# Antibody substitutions against an HTH CENPB-type domain

The target is the HTH CENPB-type domain of chaetoglobosin A biosynthesis cluster protein C from Chaetomium globosum.

Target sequence: DLPANSRKLTDLEERTIVQYILELDARAFPPRLRGVEDMANHLLRERDAPPVGKLWAHNFVKRQPQLRTR

Starting antibody Fv, numbered sequentially along each chain: VH: QVQLVESGGGVVRPGRSLRLSCAASGFPFSLHAMNWVRQAPGKGLEWVAYIFPFGKIIYYRDSVKGRFTISRDDSKNTLYLQMNSLRTEDTAVYYCARREVEEVDGLTAPIGFDVWGLGTTVTVSS VL: DIVMTQSPLSLSVTPGEPASISCRSSQSLLNKYGYNRLDWYLQKPGHSPQLLIYLASYRFSGVPDRFSGSGSGTEYTLKISRVEAEDVGVYYCMQSLQAPYTFGQGTKLEIK

Backbone model:
């Protein structure tokens, strides 16, 4: 479990990204990690926040229960 | 004060166009999927279209595909429905509706259309 | 398209008595996470629809606990344990498993 203070995005922003990925996955077009990073940085730019770090997308997908491989 | 206000309805002849707007306030509009739902006089609810955050995932019901275009301008917190080639069967009150997403049992889930506007009336008649 | 069928289409209830509304889908609404993608809405006379129940059985915030939802797969039920005058209106089920989202025909609830 990552500490909450290490997250760059709000809970709502993260849920929005998860919902988007799940919709793409349902259409057989799952995004690559660069696509996940791009979504996060899009949301951050809208509120003038700095971009996420290089490992953010990997760690995000890893910690999301609906995005982990089962 | 979460609020959705539709505008742009009117009376037009078949084959003409109208553009509906839905002004959003009181919530982070860019983070929500938005929907148009319509209701013909004396009839039930009919889903029309939705647009997802980032503006790239869009769906239409078959009867409007090719004639209607849903769009959003996140800088203006506004949802749009461009309605071309209108037909009498498009006569309805048009609602915009916000789709909320929450965490349910540790999972991300859409929880339905939790905020609706008051509607704007479109009448297509000779 | 998933077809949603409600019954009854009209219901007249004595205040204080229970009411039950059924919704059937033409295919299962259960998603891969075990949630039934079925919502219930109430449209009071002269008003916009309002959300009552989501994921078949979860009560939306502010909805009185006399409203409950149940069911799975293709059959769903909305129950009102004690109908009140403010419950008058048209009730709709809607599937949100896949676009195009589809509503049932509506059930009009009236007070006797």
């Amino acid at each position: 479990d990552l500490p909450a203070n290490s997250r760059k995005l709000t809970d709502l922003e993260e849920r929005t990204i998860v919902q988007y990925i799940l919709e793409l996955d349902a259409r057989a077009f799952p995004p690559r990690l660069r696509g996940v990073e791009d979504m996060a940085n899009h949301l951050l730019r809208e509120r003038d926040a700095p971009p996420v770090g290089k490992l953010w997308a990997h760690n995000f997908v890893k910690r999301q229960p609906q995005l982990r491989t089962r | 004060q979460v609020q959705l206000v539709e505008s742009g309805g009117g009376v037009v002849r078949p084959g003409r166009s109208l553009r509906l707007s839905c002004a959003a306030s009181g919530f982070p509009f860019s983070l929500h999927a938005m929907n148009w739902v319509r209701q013909a006089p004396g009839k039930g609810l009919e889903w029309v279209a939705y647009i997802f955050p980032f503006g790239k995932i869009i769906y239409y019901r078959d009867s409007v595909k090719g004639r209607f275009t849903i769009s959003r301008d996140d800088s203006k917190n506004t949802l749009y429905l461009q309605m071309n080639s209108l037909r009498t069967e498009d006569t309805a009150v048009y609602y915009c509706a916000r789709r909320e997403v929450e965490e349910v049992d540790g999972l991300t889930a859409p929880i339905g259309f939790d905020v609706w506007g008051l509607g704007t009336t479109v009448t297509v008649s000779s | 398209d998933i077809v949603m069928t409600q019954s009854p289409l009209s219901l007249s209830v004595t205040p204080g008595e229970p009411a039950s509304i059924s919704c059937r889908s033409s295919q299962s609404l259960l998603n891969k996470y075990g949630y039934n993608r079925l919502d219930w809405y109430l449209q009071k006379p002269g008003h916009s629809p309002q959300l009552l129940i989501y994921l078949a059985s979860y009560r939306f915030s502010g909805v009185p606990d006399r409203f409950s939802g149940s069911g799975s797969g293709t059959e769903y039920t909305l129950k009102i344990s004690r109908v009140e005058a403010e419950d008058v209106g048209v009730y709709y089920c809607m599937q949100s498993l896949q676009a195009p989202y589809t509503f049932g025909q509506g059930t009009k609830l009236e007070i006797k």

All structures and effects on binding described here are computed by a model, not measured.

## 1. What do heavy I58→Q and L107→H do?

Result: The pair is predicted to weaken binding, so the starting design remains the reference. Heavy L107 in CDR-H3 rests on target loop residues P65 and Q66, while heavy I58 in CDR-H2 only grazes target R27. The mutant cannot be placed reliably on the target. The leucine, having more contact to lose, is the likelier cause.

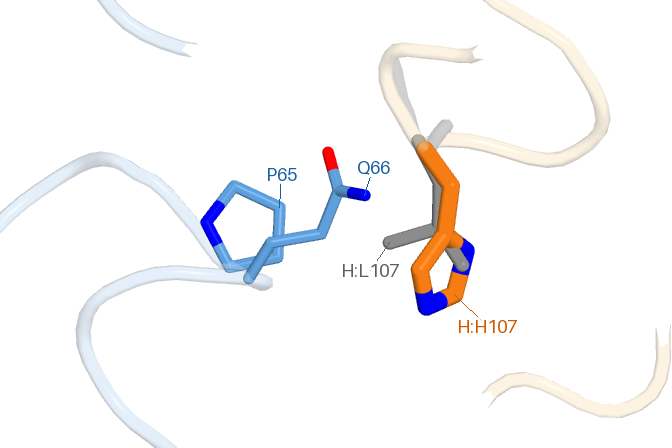
Heavy L107→H beside target P65 and Q66, with the old side chain gray, the new one orange and target residues blue. Dashes in these pictures mark polar contacts in a single prediction; the discussion ignores those that don't recur across predictions.

## 2. How do heavy H32→F and E103→T fare?

Result: This mutant scores above the reference and replaces it. In CDR-H1, heavy H32 hardly reaches target L12, whereas phenylalanine packs against it, plausibly a better nonpolar match. Heavy 103 in CDR-H3 stays at the fringe of target R15. Nearby, heavy V101 gains a backbone hydrogen bond to target R15, and heavy P110 meets target Q19.

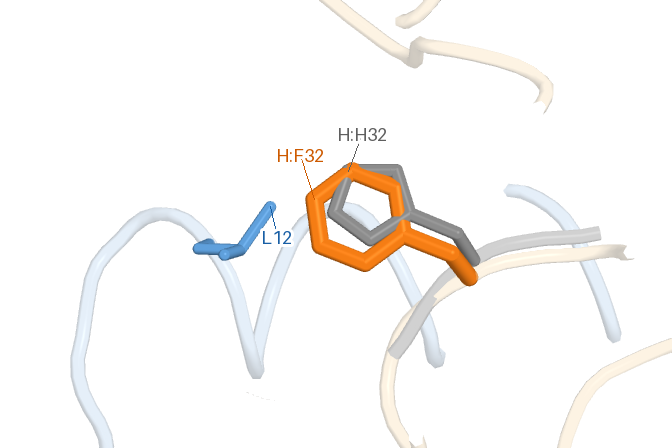
Heavy H32→F beside target L12.

## 3. What happens with heavy F32→Y and T103→E?

Result: The substitutions are predicted to be harmless but bring no clear gain, and the reference stays. Tyrosine covers target L12 as phenylalanine does, and glutamate only brushes target R15, though heavy P110 slips off target Q19. This suggests that the previous gain owes more to the ring at heavy 32 than to the threonine.

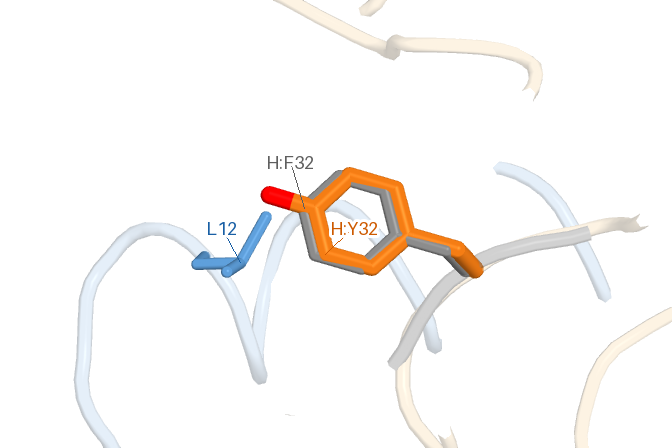
Heavy F32→Y beside target L12.

## 4. What about heavy Y50→A and P110→Y?

Result: Together they are expected to help, and both enter the reference. Alanine in CDR-H2 gives up a hydrogen bond to target R27, while tyrosine in CDR-H3 keeps the proline's contact with target Q19. Heavy I57 now reaches target R27, and heavy Y59 packs against and hydrogen-bonds to target E23. Removing a ring may let these neighbors settle, but neither substitution is tested alone.

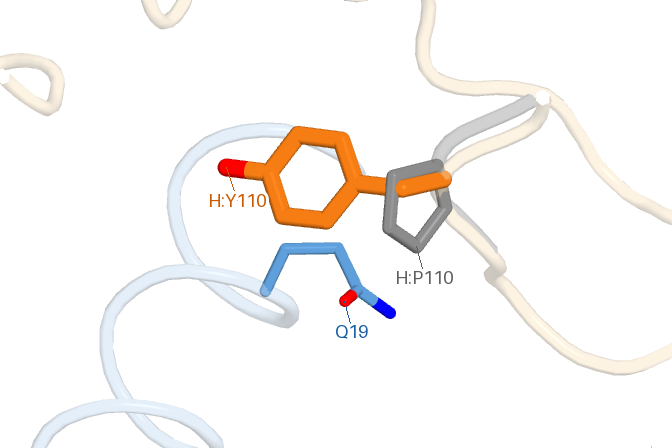
Heavy P110→Y beside target Q19.

## 5. What follows from heavy L31→Y and light Y33→H?

Result: The mutant comes out behind in the prediction and is dropped. Heavy Y31 keeps the leucine's contacts with target L12, E13, T16 and L43, adding a hydrogen bond to E13. In CDR-L1, light H33 keeps target Q66 but trades packing on target L22 for a hydrogen bond to R70. Heavy I57, V101 and T108 also lose contacts, so the new polar bonds may not repay what is lost.

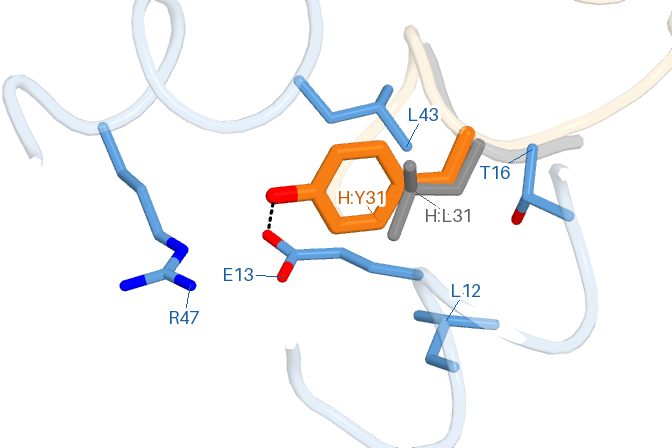
Heavy L31→Y among target L12, E13, T16, L43 and R47.

## 6. How do heavy F32→Y and E102→D compare?

Result: They score about level with the reference and are not kept. Either ring at heavy 32 lies against target L12, and either acid at heavy 102 in CDR-H3 scarcely meets target R15. Despite a few contact shifts elsewhere, these conservative changes appear to preserve the chemistry that matters.

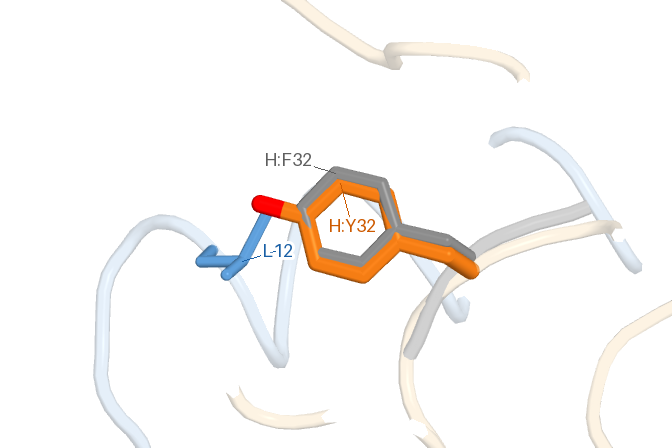
Heavy F32→Y next to target L12.

## 7. What comes of heavy I57→H and E102→Y?

Result: The pair is predicted to be very harmful, and the reference stands. Heavy I57 in CDR-H2 lies along target helix residues Y20, E23, L24 and R27, whereas heavy E102 is peripheral. A polar ring may suit that helix face poorly, but the mutant has no dependable pose in which to check.

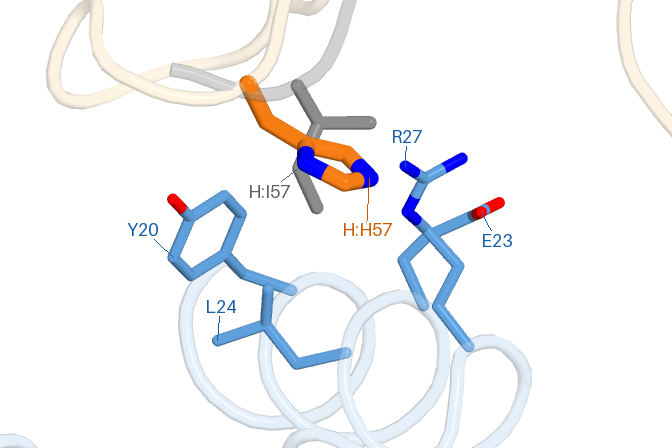
Heavy I57→H with target Y20, E23, L24 and R27.

## 8. What is the effect of heavy I57→N and V101→Y?

Result: This mutant scores far below the reference and is discarded. Its position on the target is too uncertain for new contacts to be read. Asparagine puts a polar amide in place of the isoleucine's nonpolar surface, and tyrosine may be too large where heavy V101 fits against target R15 and Q19. Either could be responsible.

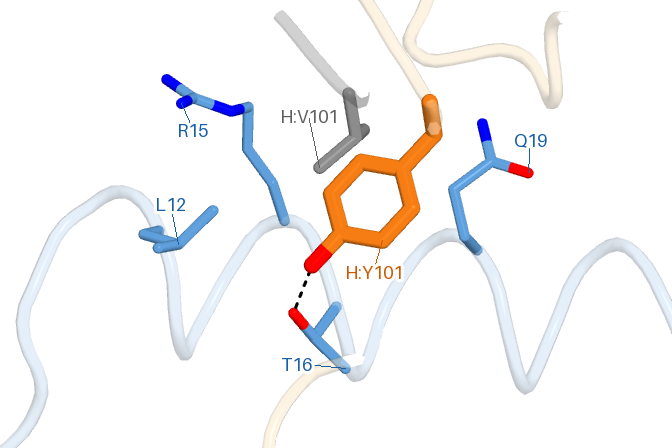
Heavy V101→Y with target L12, R15, T16 and Q19.

## 9. What if heavy T103→E and Y110→P restore two starting residues?

Result: The reversal is predicted to be harmless, and the reference is unchanged. Proline still meets target Q19, and heavy 103 remains marginal to target R15. Heavy I57, V101 and T108 each shed a contact at little apparent cost. With heavy A50 present, the threonine and tyrosine seem dispensable as a pair.

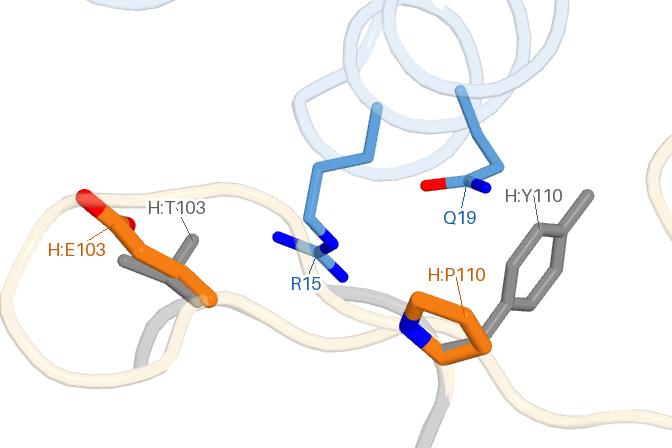
Heavy Y110→P and T103→E near target R15 and Q19.

## 10. Where do heavy S30→Y and A50→Y lead?

Result: They are predicted to strengthen binding, and this mutant becomes the reference. In CDR-H1, heavy S30 hydrogen-bonds to target E46; the longer tyrosine lies against target L43 and E46 and bonds to E13. Heavy Y50 regains its bond to target R27, while the heavy I57 and Y59 contacts gained in mutant 4 disappear. The added packing at heavy 30 is a plausible source of the gain, though it is not isolated.

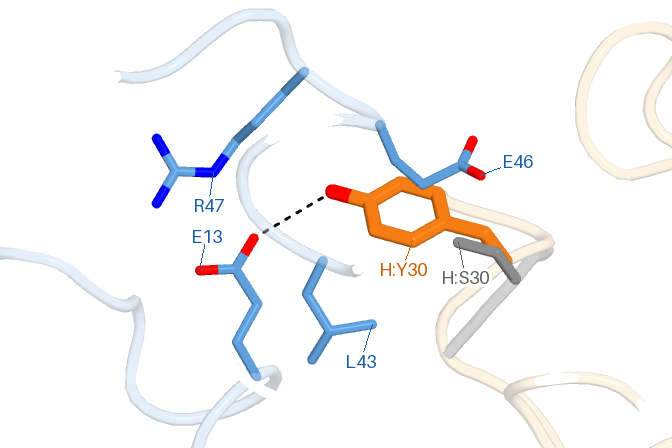
Heavy S30→Y among target E13, L43, E46 and R47.

## 11. What do heavy Y50→M and L107→N change?

Result: These substitutions are expected to hurt, and neither is kept. Methionine lacks the hydroxyl that bonds to target R27, and asparagine holds target Q66 but lets go of P65. Heavy V101, heavy Y110 and light Y33 also lose packing. Since mutant 4 tolerates losing the same hydrogen bond, suspicion falls mainly on heavy 107.

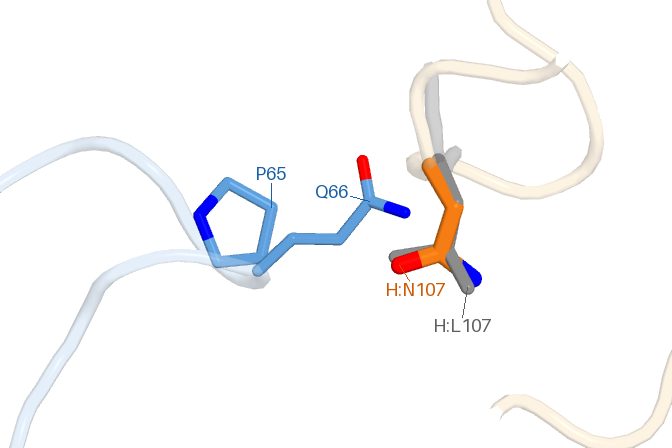
Heavy L107→N beside target P65 and Q66.

## 12. How does the design respond to heavy Y30→R and L107→E?

Result: It comes out far behind in the prediction, so the reference stays. Arginine forms salt bridges with target E13 and E46, but loses packing on L43 and sits near the positive target R47. Glutamate keeps target P65 and pairs with R70, but leaves Q66. Repulsion and the cost of stripping water from charged groups may outweigh the new bridges.

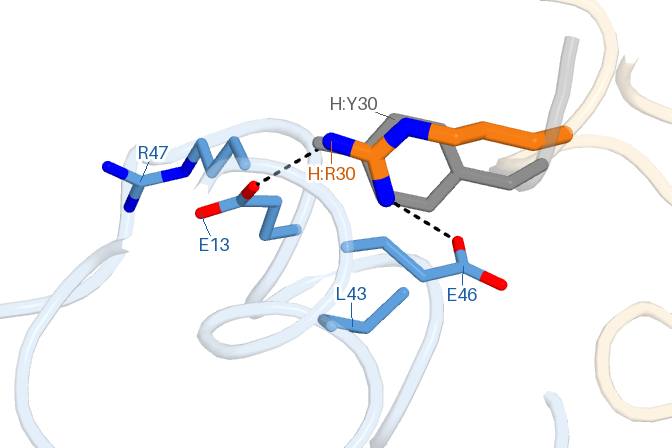
Heavy Y30→R among target E13, L43, E46 and R47.

## 13. What about heavy I57→M with light K32→R?

Result: The mutant scores below the reference and is set aside. Methionine keeps target Y20 and L24 and adds E23. In CDR-L1, arginine preserves the lysine's salt bridge to target D25 and also touches A26. Heavy Y50 switches its hydrogen bond from target R27 to E23. These contacts do not explain the decline.

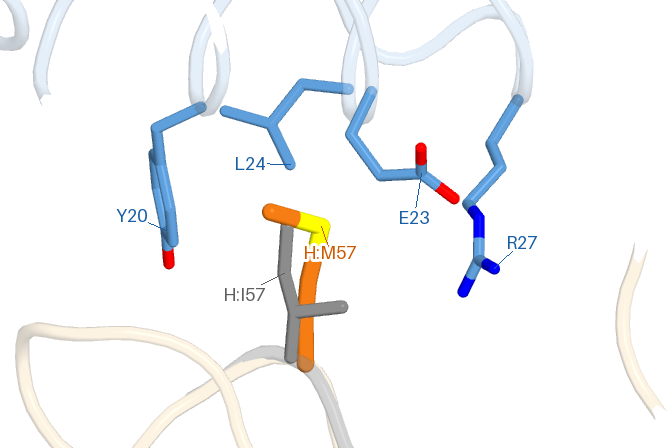
Heavy I57→M with target Y20, E23, L24 and R27.

## 14. How do heavy P53→L and F54→W perform?

Result: They are predicted to weaken binding greatly and are not adopted. In CDR-H2, leucine extends the proline's contact with target T16 to Y20 and L43. Heavy F54 sits among target Y20, M39, H42 and L43; tryptophan loses L43, reaches D38 and hydrogen-bonds to H42. Meanwhile, heavy V101 and Y110 lose contacts with target R15 and Q19, suggesting that extra bulk here disturbs the fit of CDR-H3.

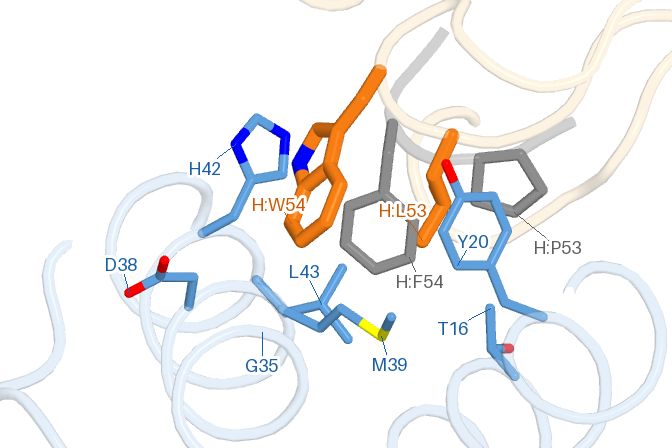
Heavy F54→W and P53→L with target T16, Y20, G35, D38, M39, H42 and L43.

## 15. What happens with heavy Y30→R and F54→V?

Result: The combination is expected to hurt badly, and the reference holds. Arginine again bridges target E13 and E46 while lying near the like charge of R47. Valine reaches target M39 and H42 but not Y20 or L43, so it probably underfills the space between the helices. Both substitutions may contribute.

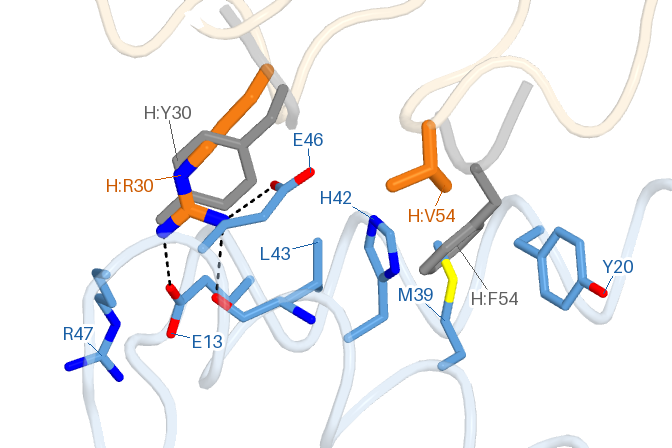
Heavy Y30→R and F54→V with target E13, Y20, M39, H42, L43, E46 and R47.

## 16. What do heavy T103→E and Y110→P do to the present reference?

Result: This time the reversal is predicted to be harmful, and it is dropped. Heavy Y110 now spans target Q19 and E23, while proline reaches only Q19. Heavy 103 stays peripheral to target R15. The tyrosine's wider contact may explain the difference from mutant 9: the same substitutions can fare differently once their neighbors change.

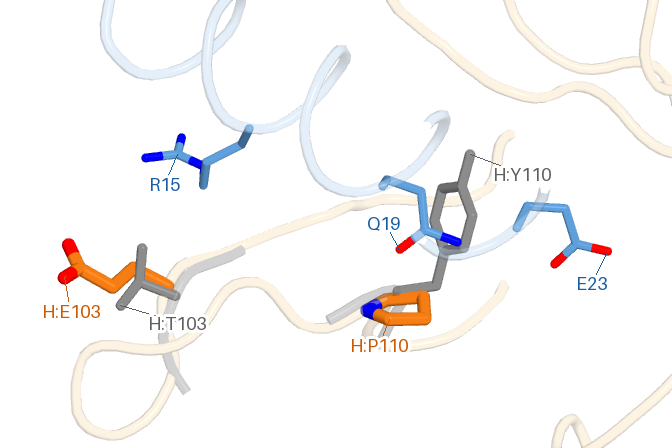
Heavy Y110→P and T103→E near target R15, Q19 and E23.

## 17. What follows from heavy L31→D and A109→Q?

Result: The mutant scores far below the reference, which is retained. Heavy L31 nestles among target L12, E13, T16 and L43, whereas heavy A109 in CDR-H3 just skims target Q19. No trustworthy pose emerges for the mutant. An acid in a largely nonpolar site beside target E13 is the likelier problem.

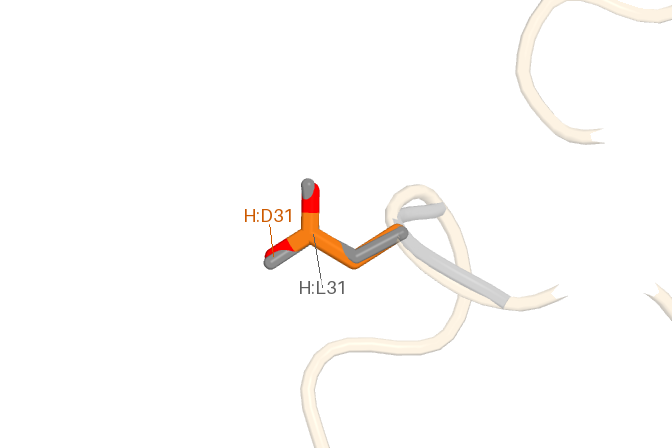
Heavy L31→D, with the reference binder overlaid on the mutant's pose.

## 18. How do heavy I57→Y and L107→N fare?

Result: The pair comes out far behind in the prediction and is not kept. Tyrosine meets target Y20 and L24 as isoleucine does. As in mutant 11, asparagine loses target P65, and light Y33 parts from target Q66. A looser hold on that loop may contribute, though the contacts leave the size of the drop unexplained.

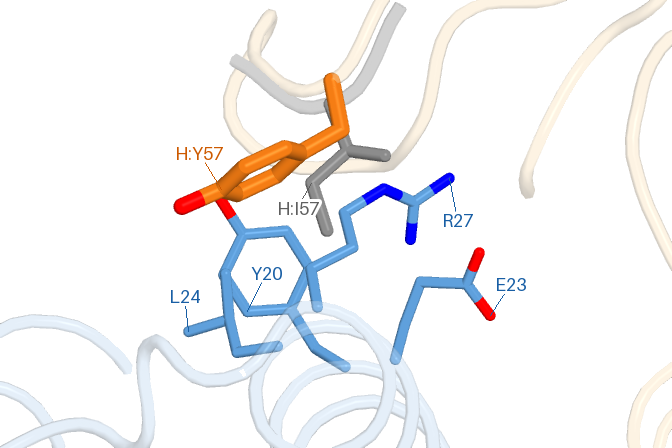
Heavy I57→Y with target Y20, E23, L24 and R27.

## 19. What is the effect of heavy K56→L and L107→S?

Result: They are predicted to weaken binding sharply, leaving the reference in place. Leucine in CDR-H2 settles against target Y20, which the lysine hardly reaches, but serine makes no lasting contact in place of the packing on target P65 and Q66. Heavy Y30 also loses its bond to target E13, and heavy P53 leaves target T16. The new packing apparently cannot compensate.

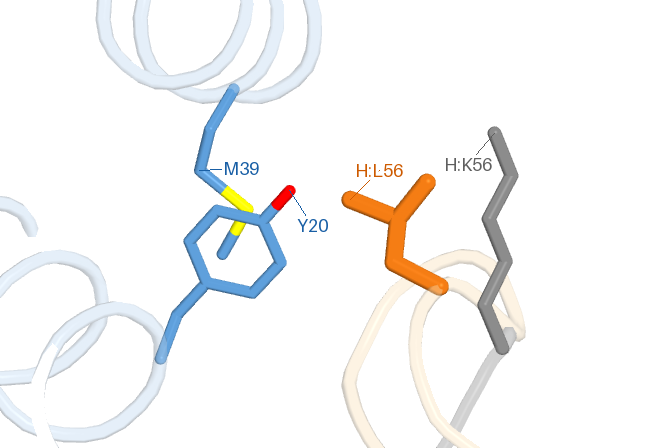
Heavy K56→L near target Y20 and M39.

## Which design comes out best?

Mutant 10 does, scoring far above the start with a moderately confident predicted interface. It carries heavy S30→Y, H32→F, E103→T and P110→Y, with heavy Y50 restored and the light chain unchanged.

Final sequence: VH: QVQLVESGGGVVRPGRSLRLSCAASGFPFYLFAMNWVRQAPGKGLEWVAYIFPFGKIIYYRDSVKGRFTISRDDSKNTLYLQMNSLRTEDTAVYYCARREVETVDGLTAYIGFDVWGLGTTVTVSS VL: DIVMTQSPLSLSVTPGEPASISCRSSQSLLNKYGYNRLDWYLQKPGHSPQLLIYLASYRFSGVPDRFSGSGSGTEYTLKISRVEAEDVGVYYCMQSLQAPYTFGQGTKLEIK

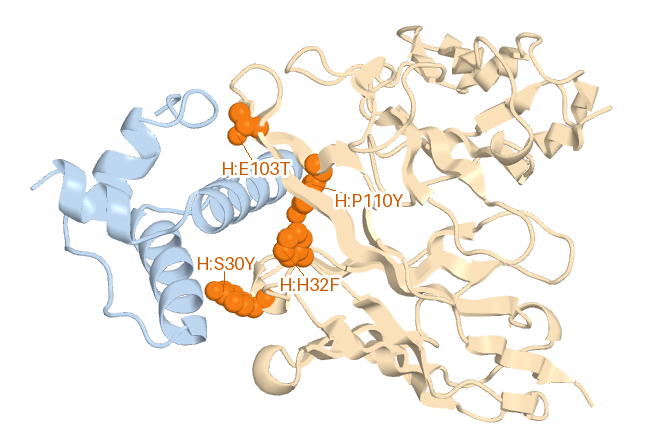
The final complex, with the target pale blue, the binder pale orange and side chains that differ from the start as orange spheres.

## What does this target want from a binder?

The predictions favor well-fitted nonpolar and aromatic side chains across the target's helices, although paired substitutions make each position's role an inference. Around target L12, E13, T16 and L43, they favor tyrosine at heavy 30, leucine at heavy 31, and phenylalanine or tyrosine at heavy 32. Heavy F54 suits the space among target Y20, M39, H42 and L43, and heavy I57 suits target Y20 and L24. Heavy V101, T108 and Y110 cover the stretch from target R15 to E23, while heavy L107 holds the target loop at P65 and Q66 with help from light Y33.

Polar contacts border this packing. Light K32 pairs with target D25, and heavy Y50 bonds to target R27, though that bond appears replaceable. The fringe positions heavy 102 and 103 seem to tolerate modest changes.

The predictions argue against replacing heavy I57 or L107, since every mutant that does so falls behind. They also disfavor arginine at heavy 30, an acid or a large ring at heavy 31, and a larger or smaller side chain at heavy 54. Extra salt bridges or hydrogen bonds are not expected to help here when they come at the expense of established packing.